Shaping a minibinder against the recombinase XerD

The surface this binder covers on XerD, a Bacillaceae integrase/recombinase, is a largely nonpolar patch of helices, bordered by histidines, arginines and an exposed strand. The 73-residue binder lays a helix across the patch and pairs a strand with the target's.

Target sequence: MENLLKSFASWLSDEGKSENTIKTYDGSLRQFFEWILKNERSIHHLTREDVQDYMFHLENLNRSAATIEKAFSAISVFARFQNIQEVMSNISRLEKEKNHESPDALDKVERTALLQEVEKDGDLRNIVIVYTLLHTGIRISELCALNVVDVHLNSGNGEVFIRNDNGTTKRTIPLSKDLMLYLGRYIETLKDNQEALFISSVGKRISTRGVQYMLKKYNVNPHKLRHTFCTELVQNGIDISTVAELAGHSDVNVTKRYMPKDNPSRIEEAIKRTFA

Starting binder: MEYDFKDKPGAISKTAGLLFDAIDNGAKEIELIKDTKNEIKFRIKMKNGKVYELKLKWKKKKKIYKVRFKQIK

Structure prediction before any mutation:
Amino acid sequence: MENLLKSFASWLSDEGKSENTIKTYDGSLRQFFEWILKNERSIHHLTREDVQDYMFHLENLNRSAATIEKAFSAISVFARFQNIQEVMSNISRLEKEKNHESPDALDKVERTALLQEVEKDGDLRNIVIVYTLLHTGIRISELCALNVVDVHLNSGNGEVFIRNDNGTTKRTIPLSKDLMLYLGRYIETLKDNQEALFISSVGKRISTRGVQYMLKKYNVNPHKLRHTFCTELVQNGIDISTVAELAGHSDVNVTKRYMPKDNPSRIEEAIKRTFA
Amino acid sequence: MEYDFKDKPGAISKTAGLLFDAIDNGAKEIELIKDTKNEIKFRIKMKNGKVYELKLKWKKKKKIYKVRFKQIK
């Protein structure tokens, strides 16, 4: 087992994957290989039945659809490394019909690895920026414009206000549990009268170019993060007009010809359901 | 541009991705014209004046979902 996982890690490194991405794949594959060996099967001669039975095993343990997709993704990448992609054919699993994520979006392993990498670097501002983009889908221009007063953290609830140019509220976005925790920690580190939520190393409001430069360090960009947000919502069954509204900003008017938008709890439920 | 899907979630994901791309490339207005079991249709007006139709439709004869993005003005 160890020699095979070491070879896989080297192959992933040669493919340009980050250290955290490699660790996340390794963790998922260790669980799979331990199950294979415990069930008197061969990790060197994997079959379609081995993969299918493992997916059913995770379902029988009541593991979440997200966990099952994470395992499936890791095994798929390993199958490519071993040139045995046929073992992934027609695998039935808890989630919906087989979907190809957009090539512009991160898969679940890549999302986990991104968050772990930025957390490992320990820059709390950057952690909050990445979580905000992934869990709210706002534009980086909207993110840069945020003020500390726009963030409202209540016991068990949280939201951020996106403002119009005249200072009035354009929309509110509910915060995920993880984002609330990181925002709370980050705000505690700020100066008492700081206006901008995010500042550059020289103490001024962060620019969109500054955010893009930071994201380059992690081999992502704003477009990829917005597509990841969009794809996650759709995969969790969120209706497409709600996705468009969540991705929207002051420059886009999204309307329904046959029904007015009037239910803020629908948006809150979508975020909680997708990123819980 | 046209894309065919055997599954509805895949077709919806592609439709949402095309909406997202339109937003990032200068969409000014997005109108949801239709949202039924078998059809989702948007009209997208761009800041440069161009208008696009984005449509997902179930094609009963071929048993596929077709996603189409085309300029109409």

All structures and binding outcomes here are computed, not measured. Each mutant carries substitutions in the binder and is compared with the reference, the best design so far. Substitutions carry forward only when their mutant becomes the reference.

Glycine in place of Asp35 flags a possible loss of predicted affinity. The aspartate rests against target Tyr258, whereas the mutant has no reliable binding pose. Glycine's flexibility may unsettle the strand that pairs with XerD.

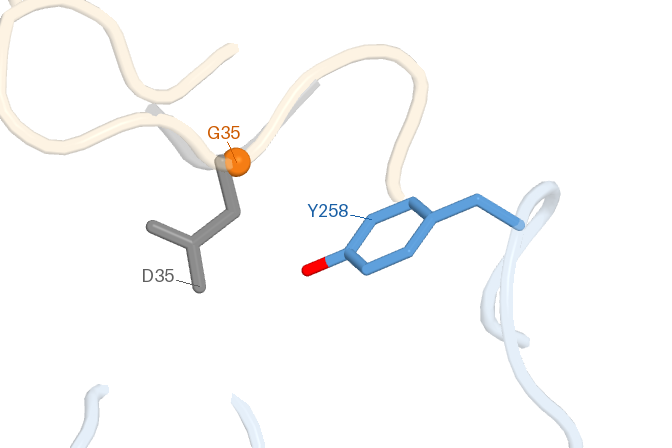
Glycine (orange) in place of Asp35 (gray), overlaid on the earlier pose beside target Tyr258 (blue). Here and below, any dashes link polar atoms that lie close in one sampled model; the description keeps to bonds found in a majority of the models.

The predicted effect of serine in place of Pro9 and tryptophan in place of Phe42 is detrimental. Pro9 grazes target Val234 and Phe42 meets target Ile240, but the mutant cannot be placed confidently. Tryptophan may be too bulky, though either substitution could be responsible.

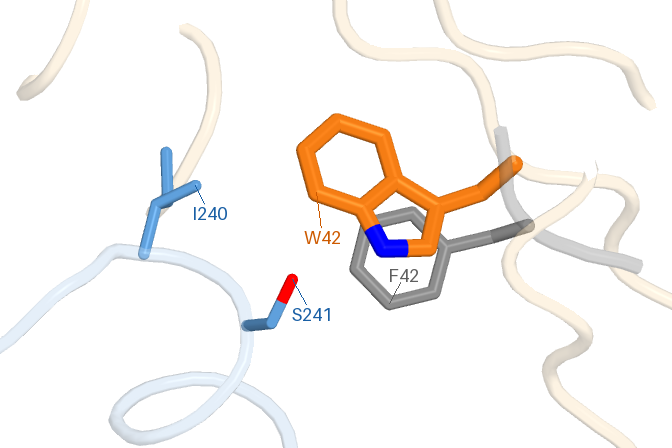
Tryptophan in place of Phe42, with target Ile240 and Ser241.

Aspartate in place of Ser13 makes for a worse predicted binder. This helix serine lightly touches target Thr231 and Val234, and with aspartate no convincing pose emerges. Burying a charge there is probably costly.

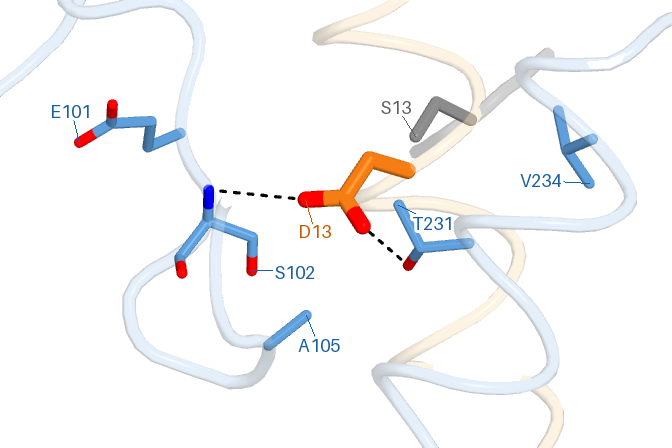
Aspartate in place of Ser13, with target Ser102, Thr231 and Val234.

With alanine in place of Asp21 and phenylalanine in place of Ile23, modelled binding is reduced. Asp21 hydrogen-bonds to target His223 and His227, while Ile23 fits against target Ala247 and Val252. The mutant's pose is uncertain, perhaps through lost hydrogen bonds, crowding or both.

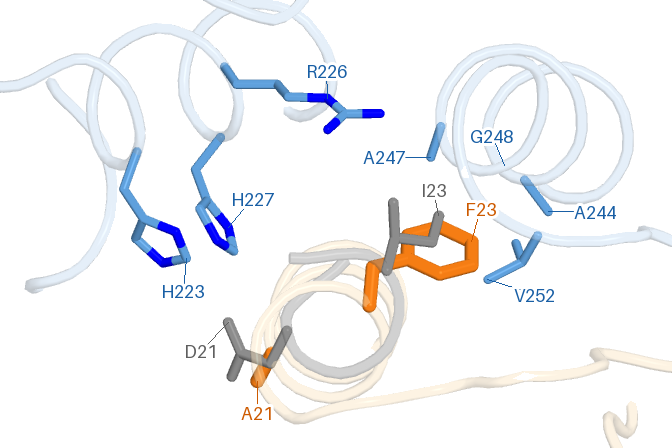
Alanine in place of Asp21 and phenylalanine in place of Ile23, with target His223, His227, Ala247 and Val252.

Against the reference, glutamate in place of Ile23 with arginine in place of Lys47 likely loses on predicted binding. No dependable pose remains. Since Lys47, in a loop, has no lasting target contact, suspicion falls on the charge introduced into Ile23's nonpolar niche.

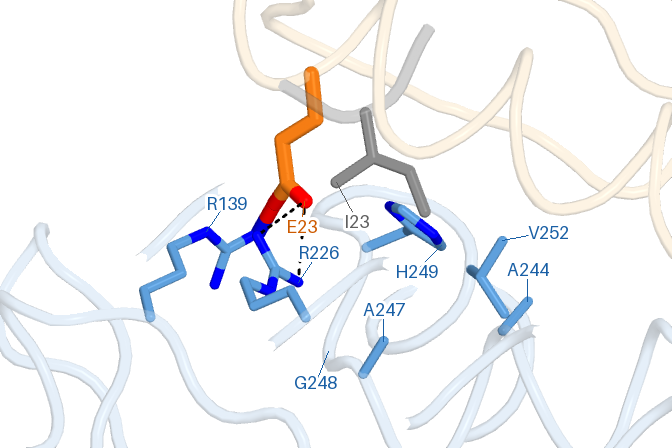
Glutamate in place of Ile23, with target Arg139, Ala247 and Val252.

Histidine in place of Leu19 and glutamate in place of Phe20 signal a possible drop in computed affinity. Leu19 covers target Ala244, and Phe20 lies against target Arg226, Cys230 and Ala247. The mutant finds no clear pose, plausibly because this helix face needs to stay hydrophobic.

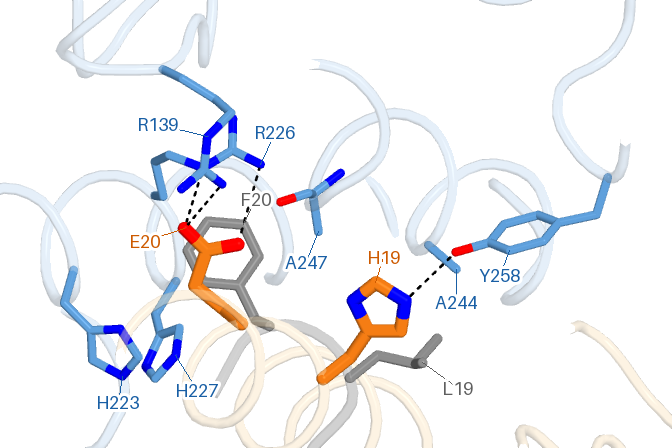
Histidine in place of Leu19 and glutamate in place of Phe20, with target Arg226, Ala244 and Ala247.

The modelled effect of leucine in place of both Ile12 and Lys50 is favorable, and this mutant becomes the reference. Position 12 touches target Val234 before and after, while position 50 has no stable contact either way. The contacts leave the gain unexplained.

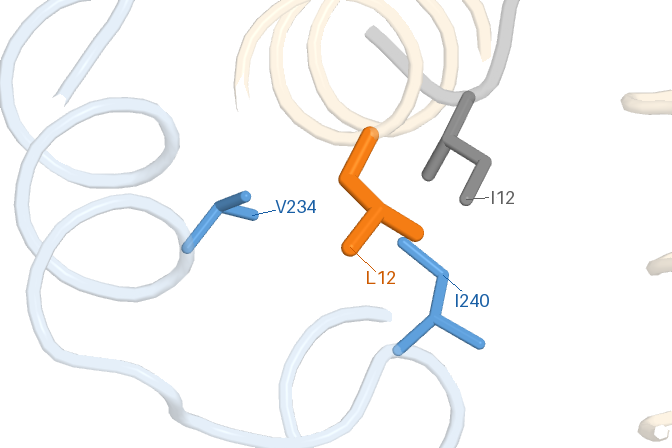
Leucine in place of Ile12, with target Val234 and Ile240.

Isoleucine in place of Phe69 makes for an essentially unchanged binder in the prediction, so the reference stands. Neither side chain engages XerD steadily from this strand, although binder Leu19 loses its contact with target Ala244.

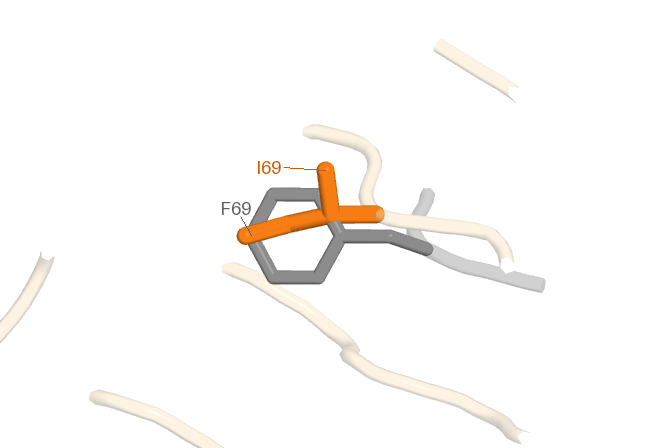
Isoleucine in place of Phe69, with no target residue near enough to draw.

With threonine in place of Glu2 and isoleucine in place of Ser13, predicted binding is enhanced, and both are kept. Position 2 has no persistent contact in either design. Ser13 meets target Thr231, whereas isoleucine also reaches target His100 and Val234. Given the aspartate result, position 13 seems to prefer a nonpolar side chain.

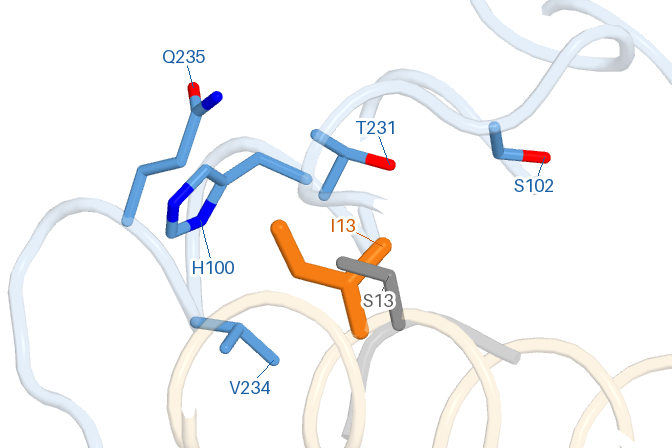
Isoleucine in place of Ser13, with target His100, Thr231 and Val234.

Glutamate in place of Leu32 with asparagine in place of Ile33 likely loses to the reference on modelled binding. Glu32 keeps the backbone pairing with target Thr255 and Arg257 and adds hydrogen bonds to target Ser241 and Tyr258. Asn33 leans on target Arg257, which Ile33 only brushes. The new bonds may not repay the cost of stripping water from polar groups, and both new residues generally suit strands less well.

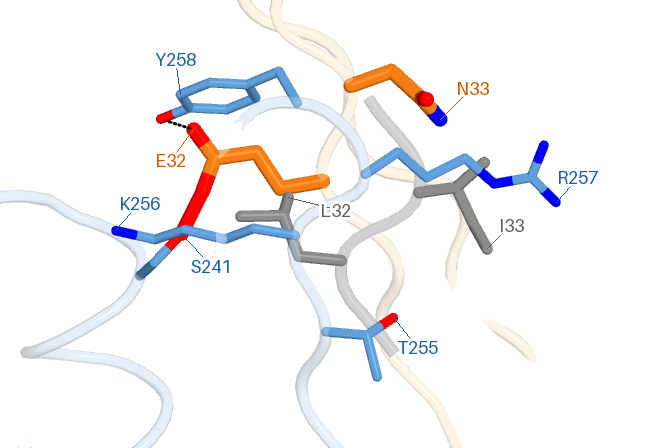
Glutamate in place of Leu32 and asparagine in place of Ile33, with target Ser241 and Thr255 through Tyr258.

Valine in place of Phe20 flags a possible gain in predicted affinity and gives the new reference. Valine keeps target Arg226 and Cys230, gives up target Phe229, Val243 and Ala247, and picks up target His227. Meanwhile, target Ile240 trades binder Ile40 for Leu12. A smaller side chain that is still nonpolar may let the helix settle better.

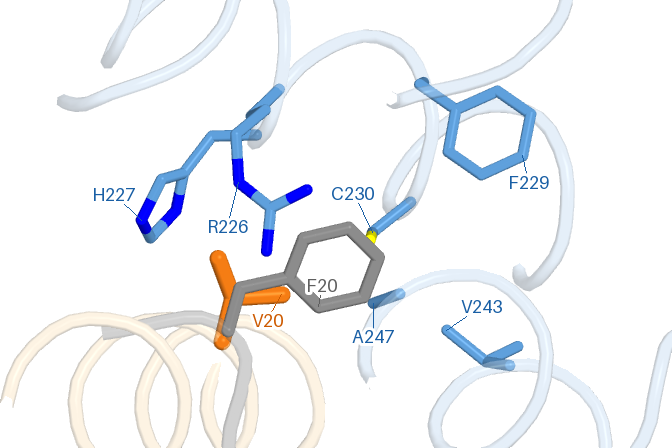
Valine in place of Phe20, with target Arg226, His227, Phe229 and Cys230.

The computed effect of valine in place of Asp4 and methionine in place of Pro9 is favorable, so both carry forward. Position 4 holds no steady contact before or after. Where proline skims target Val234, methionine lies against target His100, Val234 and Gln235. Its flexible reach is a plausible cause, though it is not tested alone.

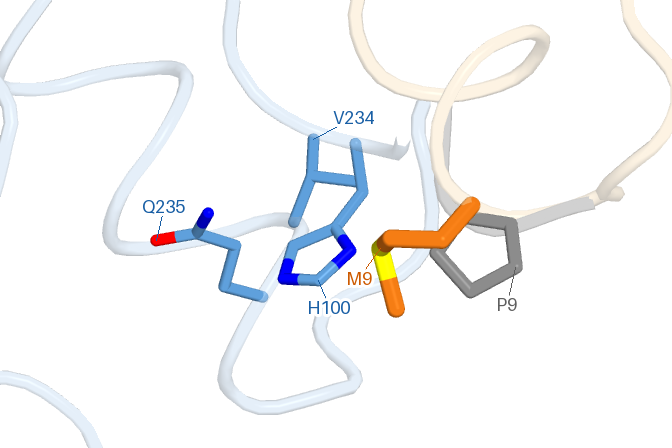
Methionine in place of Pro9, with target His100, Val234 and Gln235.

Leucine in place of Gly17, aspartate in place of Asn48, isoleucine in place of Phe69 and glutamate in place of Lys70 make for a better predicted binder, now the reference. Leu17 presses on target His227, which glycine hardly reaches, while the other substituted positions form no lasting contacts. The pose shifts, and binder Ala16 meets target Ile240. Leucine may fill a gap and steady the helix, but the gain belongs to the whole set.

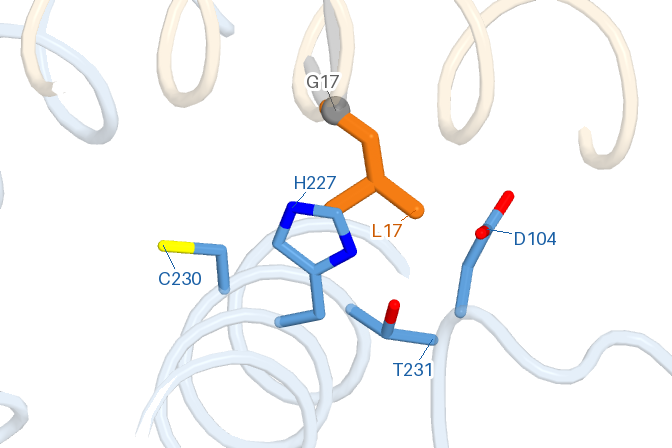
Leucine in place of Gly17, with the old binder overlaid on the new pose near target His227, Cys230 and Thr231.

With glutamate in place of Ile23 and phenylalanine in place of Arg68, expected binding is reduced. Glu23 forms a salt bridge with target Arg139 but abandons isoleucine's contacts with target Ala244, Ala247 and Val252. Binder Lys28 also loses its backbone bond to target Asn253, while position 68 stays off the interface. The salt bridge apparently cannot make up for the lost packing and pairing.

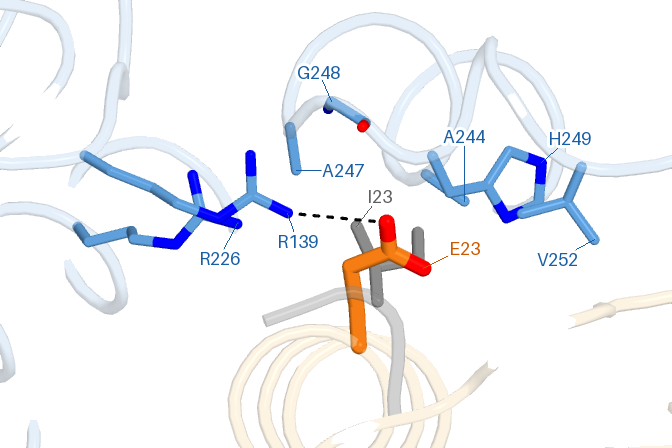
Glutamate in place of Ile23, with target Arg139, Gly248, His249 and Val252.

A mutant with leucine in place of Ala22, asparagine in place of Asp35, aspartate in place of Lys47 and phenylalanine in place of Tyr52 likely wins on predicted binding and becomes the reference. From previously unengaged positions, Phe52 settles against target Ala66 and Lys70, Leu22 grazes target Ala66, and Asp47 brushes target Asn20. Binder Met1 and Thr2 gain contacts too, so a wider footprint may explain the result. Asn35 lets go of target Tyr258, suggesting that glycine's earlier trouble there lies in the backbone.

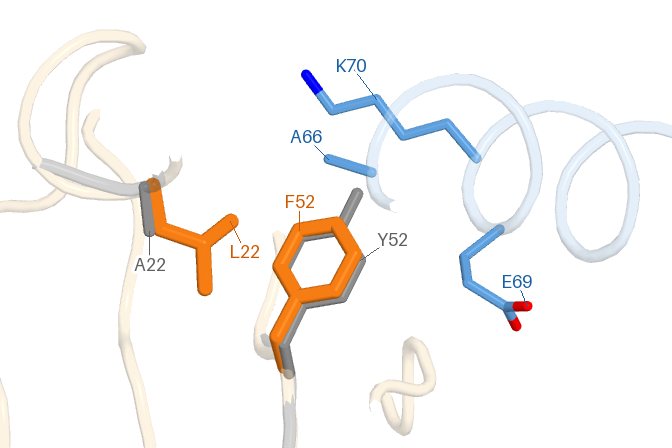
Phenylalanine in place of Tyr52 and leucine in place of Ala22, with the old binder overlaid on the new pose near target Ala66, Glu69 and Lys70.

Glutamate in place of each of Asp7, Gly10 and Lys28, with leucine in place of Gln71, points to little change in predicted affinity, and the reference stands. Glu10 gains a salt bridge to target Lys98, Glu7 loses its faint contacts, and Glu28 keeps the strand pairing. Leu71 meets target Glu69 and Lys70 but forfeits glutamine's hydrogen bond to target Tyr25. The gains and losses may cancel.

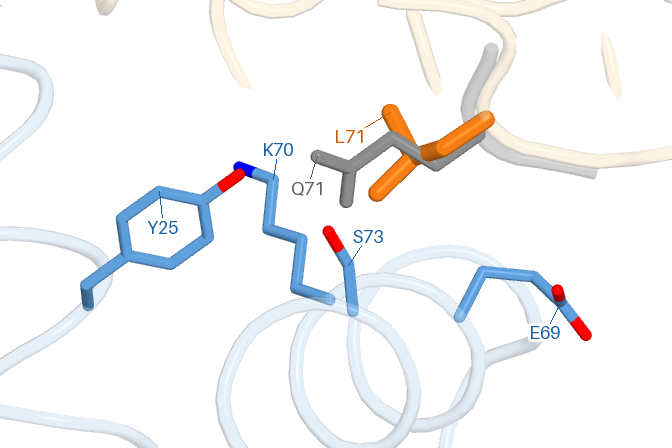
Leucine in place of Gln71, with target Tyr25, Glu69, Lys70 and Ser73.

The best design overall is the mutant that introduces Leu22, Asn35, Asp47 and Phe52. It has a confident modelled interface and is predicted to bind far better than the start.

Final binder: MTYVFKDKMGALIKTALLLVDLIDNGAKEIELIKNTKNEIKFRIKMDDGLVFELKLKWKKKKKIYKVRIEQIK

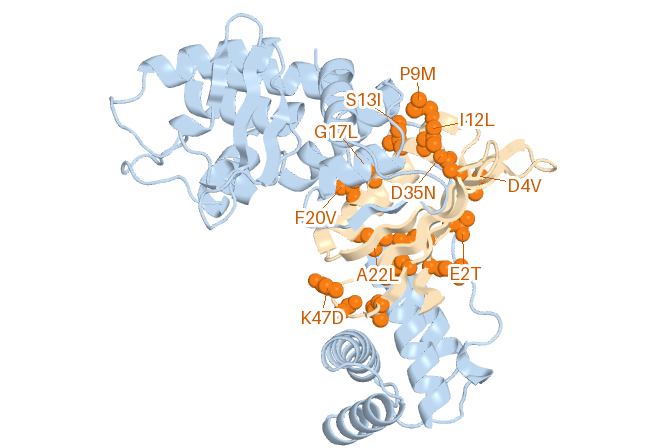
The final complex, with the target pale blue, the binder pale orange and side chains that differ from the start as orange spheres.

The predictions favor a binder helix with an aliphatic face: Met9, Leu12, Ile13, Leu17, Leu19, a compact Val20 and Ile23, spread over the target from Arg226 to Val252. At its polar edge, binder Asp21 hydrogen-bonds to target His223 and His227, and binder Asp24 pairs with target Arg226. Binder positions 28, 30 and 32 bond through their backbones to the target strand from Asn253 to Arg257.

The favored design also reaches beyond that core. Binder Thr2 and Val4 end up making backbone bonds to the target loop around Lys96, nonpolar Leu50 and Phe52 lie against target Lys70, and Asp48 meets that lysine's charge. Many of these residues arrive in groups, so their individual worth is uncertain. With the same caution, the predictions argue against acidic residues at binder positions 13, 20 and 23, polar replacements at 19, 32 and 33, larger aromatics at 23 and 42, and glycine at 35.